# A nanobody against YfcL, mutation by mutation

The target is YfcL, a protein from Alteromonadaceae. A computed assessment of modelled structures, with no experiment behind it, underlies every contact and effect on binding described here.

Target sequence: MCESVNSDVAKQKFDDFVDATQAYLDGVVVYGNDQELFIASYLTGHFSLVGSNALGLDDYSLAALNRYMLESLEKAYANNEVQGQDQVQVSALWQRLFVEADVLA

Starting nanobody: QVQLQESGGGLVQAGGSLRLSCAASGSIPSSNVWTWYRQAPGKQREWVATMYSNGRTLYASSVEGRFTLSRDNAKNTVYLQMNSLKPEDTAVYYCNLLELLTEYWGQGTQVTVSS

Structure prediction before any mutation:
């Protein structure tokens, strides 16, 4: 059985990122205007589902979380759930929240 | 509109410490994300550390254990305490604030670590 300290560190970083991102989005829903509330609520729905699925698969990679998020949003956009400008805002918000460069290294 | 001003950079010998500050002008709602980036000459901008609105922090592996974020809400200021500095930490450090859905950048402060 090969379990390392790096595996525990990755899980802790995953949990911290998920908790912190959800807390931030909850705050936007509370303090934001109608458009900000809509964008944050929309992203929250996807993030909650993707995070729940990652836990069920025992997959604590932030790189995988980002891949699942992009796939989830792409499917929703293909179904025209939101208009094009709202798609841009949702995708931009996710990009600003995800700290990719170091998490993948 | 929010403006960010970094300060606290300078020249320091390897092994030394610096504390960077990033002060925001104006009122900041309770839902924000503070991030430090750095960029050395000829290199791409690199993520350093992030503080979320709930107080949780994440650090790049290259700085974890050496750098610590903190904030002073009364002053709308975040701090980056940088200990055990290495020549590889030499860069311009930029403060970034995501306030609700709006992103703000500071102008940068130079940190130089001599061997």
């Amino acid at each position: 059985m090969c379990e390392s300290v790096n595996s525990d560190v990755a899980k802790q970083k995953f949990d911290d990122f998920v908790d912190a991102t959800q807390a931030y989005l909850d705050g936007v829903v509370v303090y934001g205007n109608d458009q900000e509330l809509f964008i944050a609520s929309y992203l929250t729905g996807h993030f909650s589902l993707v995070g729940s699925n990652a836990l069920g698969l025992d997959d604590y990679s932030l790189a995988a979380l980002n891949r699942y998020m992009l796939e989830s949003l792409e499917k929703a956009y293909a179904n025209n759930e939101v208009q094009g400008q709202d798609q841009v805002q949702v995708s931009a918000l996710w990009q600003r929240l995800f700290v990719e460069a170091d998490v993948l290294a | 509109q929010v403006q960010l001003q970094e300060s606290g950079g300078g020249l320091v010998q390897a092994g030394g410490s610096l504390r960077l500050s990033c002060a925001a002008s104006g009122s900041i709602p309770s839902s924000n994300v503070w991030t430090w980036y750095r960029q050395a000459p000829g290199k791409q901008r690199e993520w350093v550390a992030t503080m979320y609105s709930n107080g949780r922090t994440l650090y790049a592996s290259s700085v974890e254990g050496r750098f610590t974020l903190s904030r002073d809400n009364a002053k709308n200021t975040v701090y980056l305490q940088m200990n055990s500095l290495k020549p590889e930490d030499t860069a311009v450090y930029y403060c970034n604030l995501l306030e609700l859905l709006t992103e703000y950048w500071g102008q940068g402060t130079q940190v130089t670590v001599s061997s």

Residues are numbered sequentially along each chain, without an antibody numbering scheme. Mutations always refer to the nanobody.

The starting design, our first lead, lies across a largely helical surface. CDR1 meets target Y24, G27, V28 and Y31, while CDR2 covers the stretch from target K13 to A23. CDR3 reaches target Y24, E36, I39, L93 and R96, among others. From the framework, W47 rests against target V99 and E64 forms a salt bridge with target K13.

## 1. L58M

In CDR2, L58 lies against target K13 and F17. The mutation is computed to be favorable, and the mutant becomes the current lead. Methionine keeps the F17 contact, although binder Y59 loses its backbone hydrogen bond to target K13. A flexible, unbranched chain may fit the aromatic ring more comfortably.

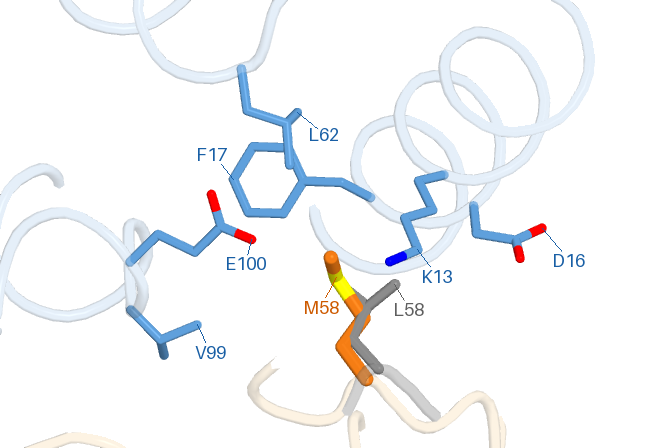
L58M near target K13, F17 and V99, with the old side chain gray, the new one orange and target residues blue. These views use one predicted model apiece and draw its polar contacts as dashes; the text goes by what most predictions agree on, which may be fewer bonds.

## 2. S31N

S31, in CDR1, touches target G27 and hydrogen-bonds to the backbone of target Y24. Predicted affinity is essentially unchanged, so serine stays. Asparagine makes the same bond and leans against Y24, while binder S30 loses contact with target Y31. These changes may offset each other.

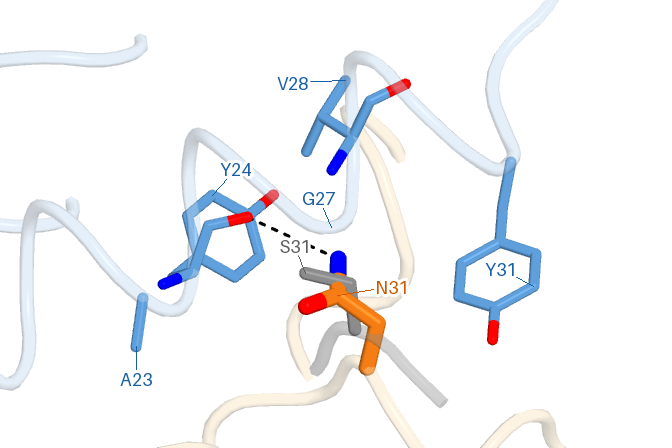
S31N beside target Y24, G27 and V28.

## 3. L98F

CDR3 residue L98 sits against target Y24 and R96. With phenylalanine, predicted affinity is far lower. The ring also reaches target L93, but binder N96 loses a hydrogen bond to target R96. The site probably cannot take a rigid ring without disturbing its neighbors.

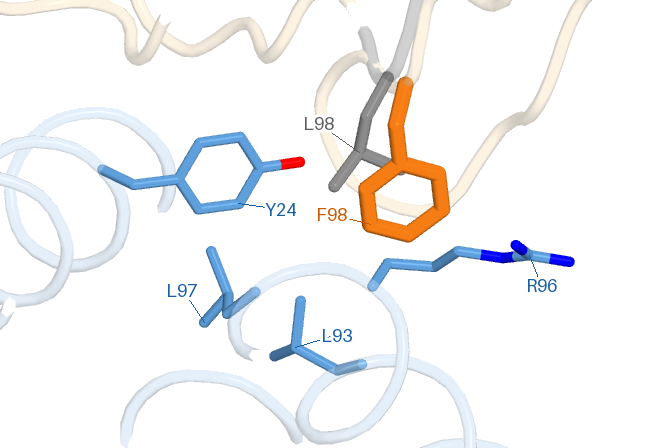
L98F among target Y24, L93, R96 and L97.

## 4. T50S

T50, in CDR2, only grazes target V99. The mutation is predicted to be deleterious. Serine has no persistent target contact, suggesting that threonine's methyl group fills useful space or steadies nearby binder residues.

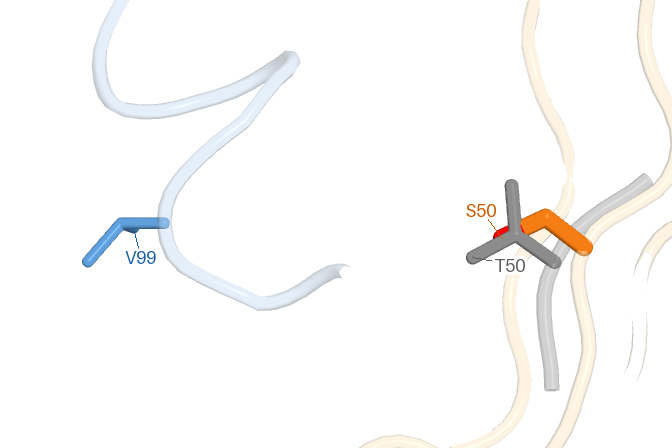
T50S near target V99.

## 5. L101I

In CDR3, L101 nestles against target E36, I39 and L93. Isoleucine is computed to be unfavorable. It gains a backbone hydrogen bond to target R96 but loses I39, and binder N96 no longer bonds to R96. Branching closer to the backbone probably shortens its reach into this hydrophobic patch.

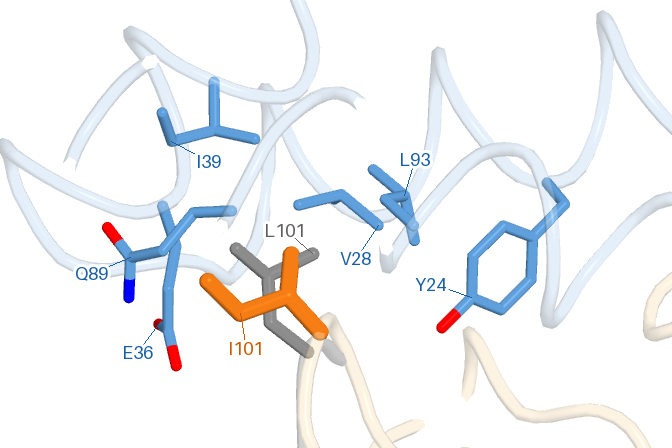
L101I near target E36, I39 and L93.

## 6. E99Q

E99 of CDR3 makes no lasting contact with the target. Glutamine is predicted to be neutral and is not adopted. It too stays clear of the target, so the charge here seems to matter little.

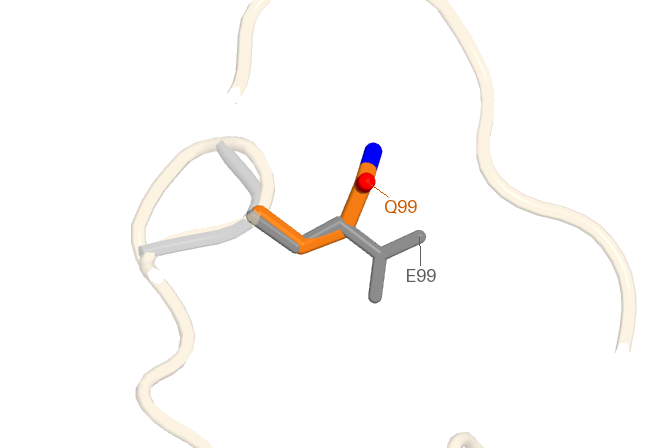
E99Q, with no target residue near enough to be drawn.

## 7. R56V and L100G

R56, in CDR2, forms salt bridges with target D16 and D19. L100, in CDR3, touches target V28, Y31 and E36, and its backbone hydrogen-bonds to target Y24. Predicted affinity is higher for this double mutant, which becomes the current lead.

Valine lies against target D16 and A20, and glycine keeps only the backbone bond. Elsewhere, binder L101 gains a backbone bond to target E36, while binder S31 and N96 lose their bonds to the target. Exposed salt bridges often contribute little, so a compact nonpolar contact may serve better, but this mutant alone cannot apportion the credit.

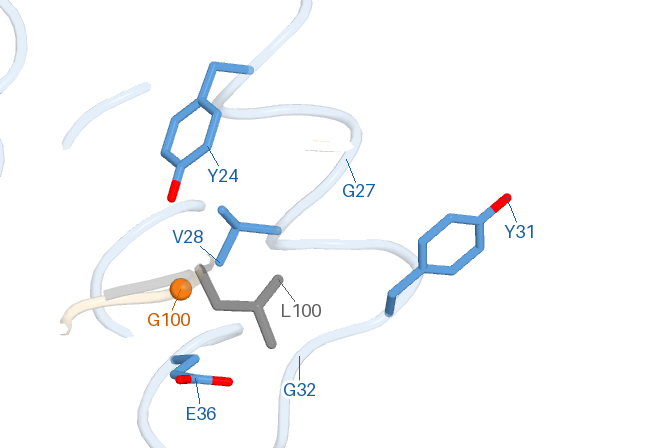
L100G near target Y24, V28, Y31 and E36.

## 8. L98S

In the current lead, L98 contacts target Y24, R96 and L97. Serine is predicted to be strongly deleterious, and the nanobody can no longer be placed reliably. A small polar group probably leaves a hydrophobic space unfilled. Together with L98F, this suggests a site fitted to a medium-sized aliphatic chain.

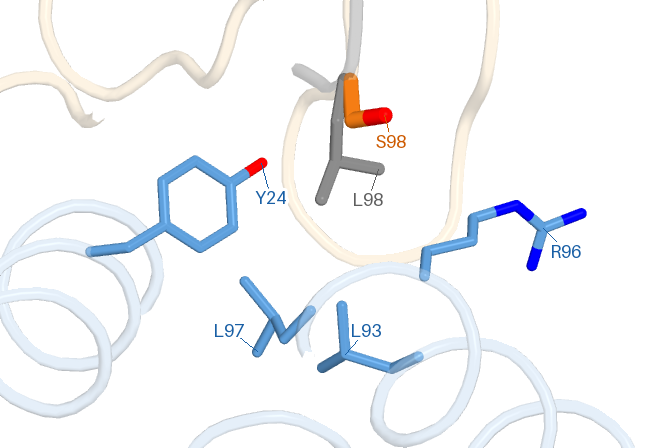
L98S overlaid on the lead's pose, with target Y24, R96 and L97.

## 9. L101P and E103Y

L101 contacts target E36, I39 and L93 and bonds to E36 through its backbone. E103, also in CDR3, forms a salt bridge with target R96. The pair is computed to be highly unfavorable, with no dependable binding mode. Proline lacks a backbone NH and tyrosine lacks the charge, so either could be responsible.

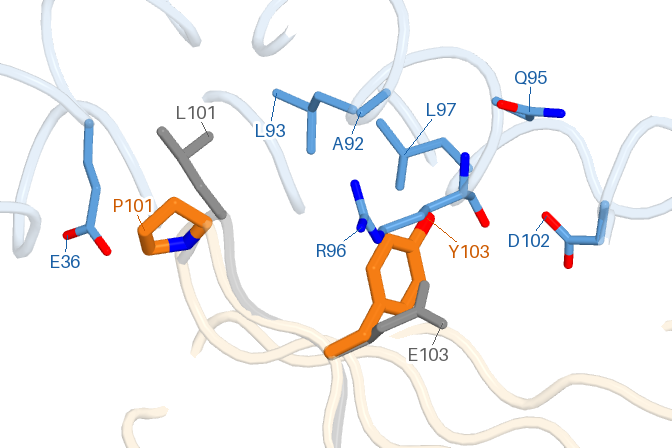
L101P and E103Y overlaid on the lead's pose, with target E36, L93 and R96.

## 10. G100L

G100 engages target Y24 through a backbone hydrogen bond alone. Restoring leucine leaves predicted affinity about the same, and glycine is retained. Leucine keeps the bond and recovers contacts with target V28, Y31 and E36, to no evident net benefit. The earlier double mutant's gain therefore probably comes mainly from R56V.

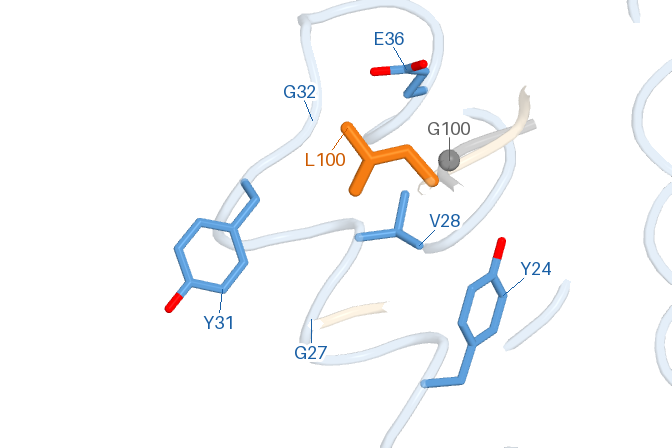
G100L beside target Y24, V28, Y31 and E36.

## 11. L101N and E103Y

These mutations replace the leucine against target I39 and L93 and the glutamate paired with target R96. Predicted affinity is much lower, and the modelled placement is uncertain. Asparagine spares the backbone proline's restrictions but offers a polar amide to a nonpolar patch. Its effect cannot be separated from the removal of the salt bridge.

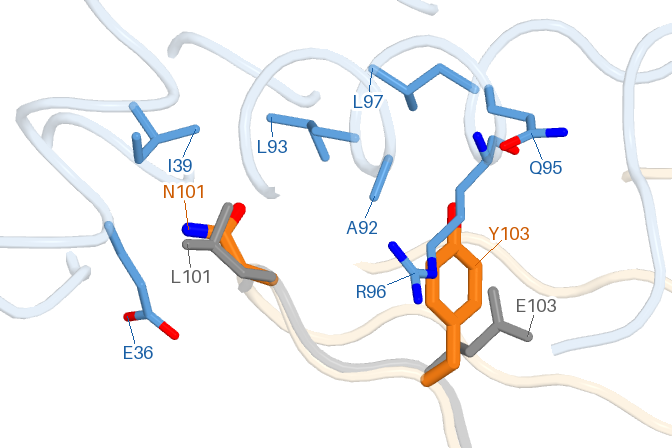
L101N and E103Y overlaid on the lead's pose, with target I39, L93 and R96.

## 12. T50F and G100W

T50 now rests against target V99, and G100 bonds to target Y24. The combination is predicted to be severely deleterious, and no trustworthy complex emerges. Either large ring could crowd the interface.

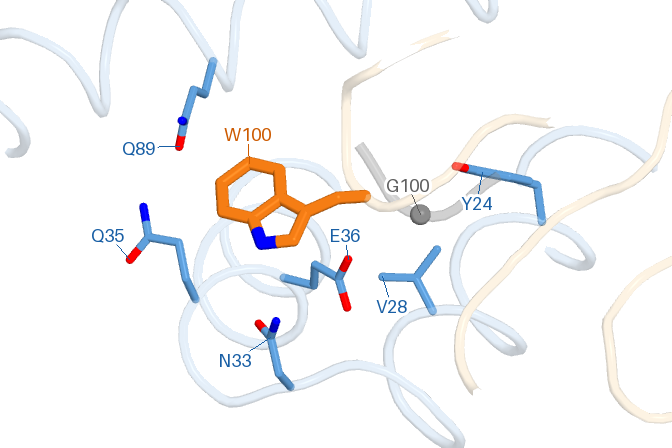
G100W near target Y24, V28 and E36.

## 13. L101A and E103L

L101 covers target E36, I39 and L93, while E103 pairs with target R96. This mutant is computed to be very unfavorable, with no well-defined binding position. Alanine offers little hydrophobic surface, and leucine cannot form a salt bridge. Every mutant that alters both positions fares this way, though their separate shares remain unknown.

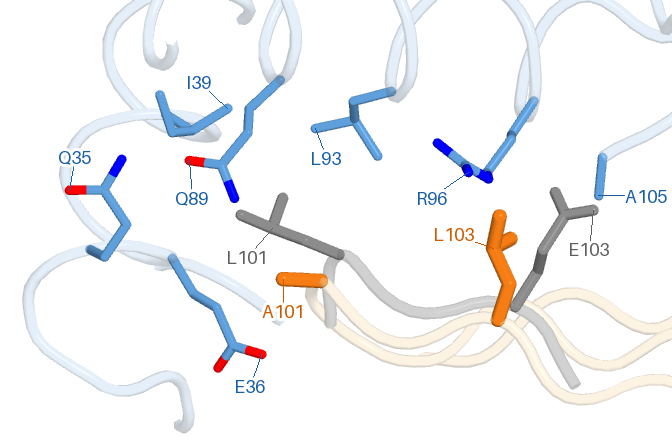
L101A and E103L overlaid on the lead's pose, with target I39, L93 and R96.

## 14. S31N

In the current lead, S31 touches target G27 but lacks its former bond to target Y24. Asparagine is predicted to be beneficial, and this mutant takes over as the current lead.

N31 restores the bond to the Y24 backbone and also lies against that residue. Binder V33, T35 and N96 gain hydrogen bonds to target R96, while binder L101 loses its bond to target E36. The same mutation was neutral when serine already bonded to Y24, so its value appears to depend on the background.

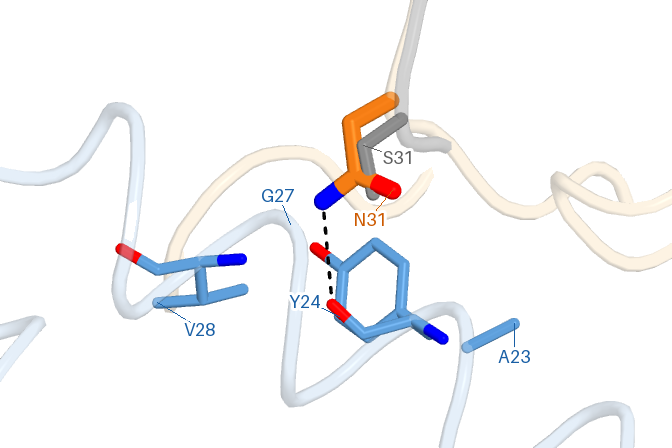
S31N beside target A23, Y24 and G27.

## 15. T35P and Y52K

T35, in CDR1, hydrogen-bonds to target R96. Y52, in CDR2, covers target F17 and A20 and bonds to the backbone of target L97. Predicted affinity is drastically lower, and the docking is unreliable. Proline removes a hydroxyl and may distort the strand, while lysine puts a charge on a nonpolar surface. Either might suffice.

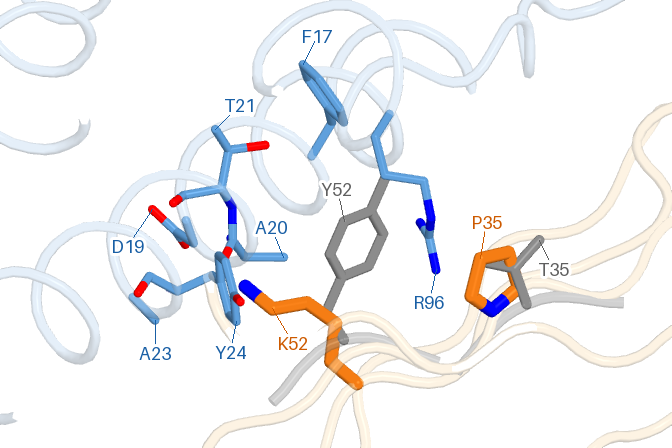
T35P and Y52K overlaid on the lead's pose, with target F17, A20 and R96.

## 16. N32W

N32, in CDR1, just brushes target Y24. Tryptophan is computed to be unfavorable. It makes no closer contact, and binder Y52 loses both its contact with target F17 and its bond to target L97. The added bulk may act indirectly, by shifting CDR2.

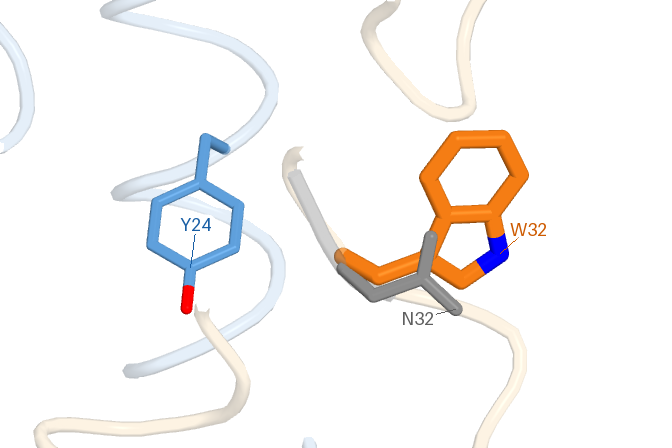
N32W near target Y24.

## 17. N31I and S53D

N31 touches target Y24 and G27 and bonds to the Y24 backbone. S53, in CDR2, skims target A23 and Y24. Together the mutations are predicted to be deleterious. Isoleucine adds contact with target Y31 but forfeits the hydrogen bond, and aspartate brings a charge with no partner. Both are plausible costs.

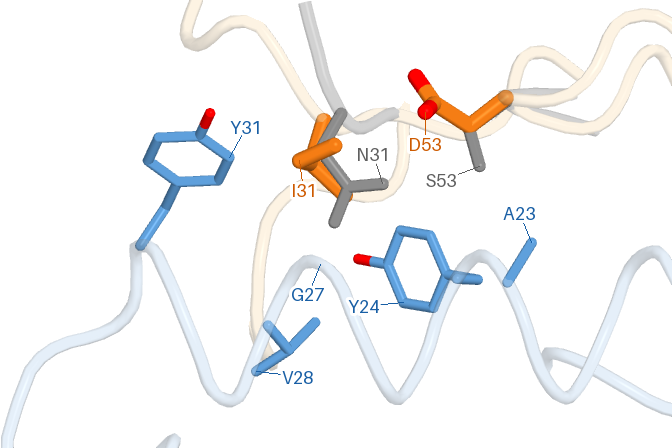
N31I and S53D near target A23, Y24, G27 and Y31.

## 18. T35V

T35 offers its hydroxyl to target R96. With the similarly shaped valine, predicted affinity is lower. Valine makes no steady target contact, and binder V33 and N96 also lose their bonds to R96, although binder Y37 gains one. The hydroxyl probably helps organize the polar network around this arginine.

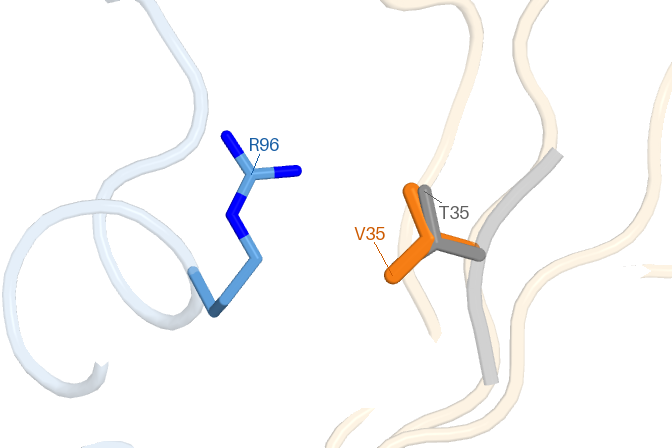
T35V near target R96.

## 19. S53E

S53 lies at the fringe of target A23 and Y24. The mutation is computed to be unfavorable. Glutamate finds no stable partner, and neighboring binder N54 loses contact with A23. A carboxylate may be poorly suited to this nonpolar edge of an acidic target, which would also fit the mutant containing S53D.

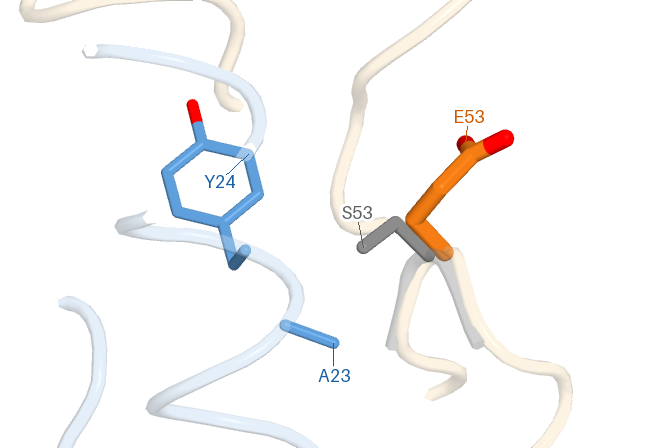
S53E near target A23 and Y24.

## What the target wants from a binder

The best design is mutant 14, which carries S31N, R56V, L58M and L100G. Its predicted affinity is far higher than that of the starting design, and its interface is modelled with confidence.

Final sequence: QVQLQESGGGLVQAGGSLRLSCAASGSIPSNNVWTWYRQAPGKQREWVATMYSNGVTMYASSVEGRFTLSRDNAKNTVYLQMNSLKPEDTAVYYCNLLEGLTEYWGQGTQVTVSS

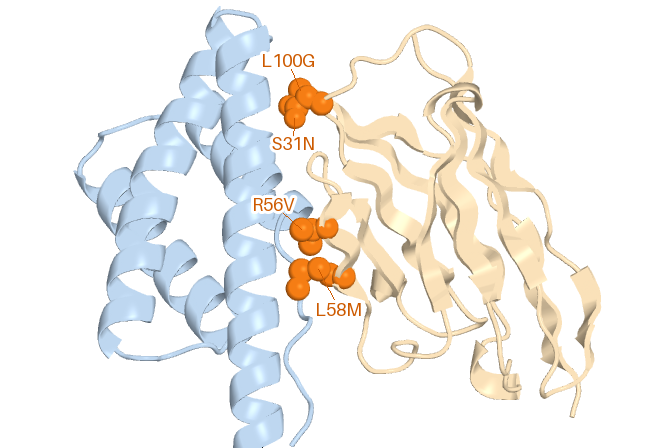
The final complex, with the target pale blue, the binder pale orange and side chains that differ from the start as orange spheres.

The predictions favor closely fitted nonpolar side chains. Binder L98 suits target Y24, R96 and L97, and binder L101 suits target I39 and L93. In CDR2, M58 and probably V56 are preferred along the target surface from K13 to A20. Y52 appears worth keeping over target F17, although it is never changed alone.

Among polar contacts, the predictions favor asparagine at binder position 31, bonded to the target Y24 backbone, and threonine at 35, bonded to target R96. Binder N96 and E103 also engage that arginine, though neither is tested alone. Binder position 100 bonds through its backbone and accepts glycine or leucine, while 99 accepts glutamate or glutamine.

The predictions disfavor a ring or a small polar group at binder position 98, isoleucine at 101, and replacing 101 and 103 together. They also argue against trimming T50 to serine, tryptophan at 32 and acidic residues at 53. Throughout, added contacts appear to count for less than a side chain that fits without disturbing its neighbors.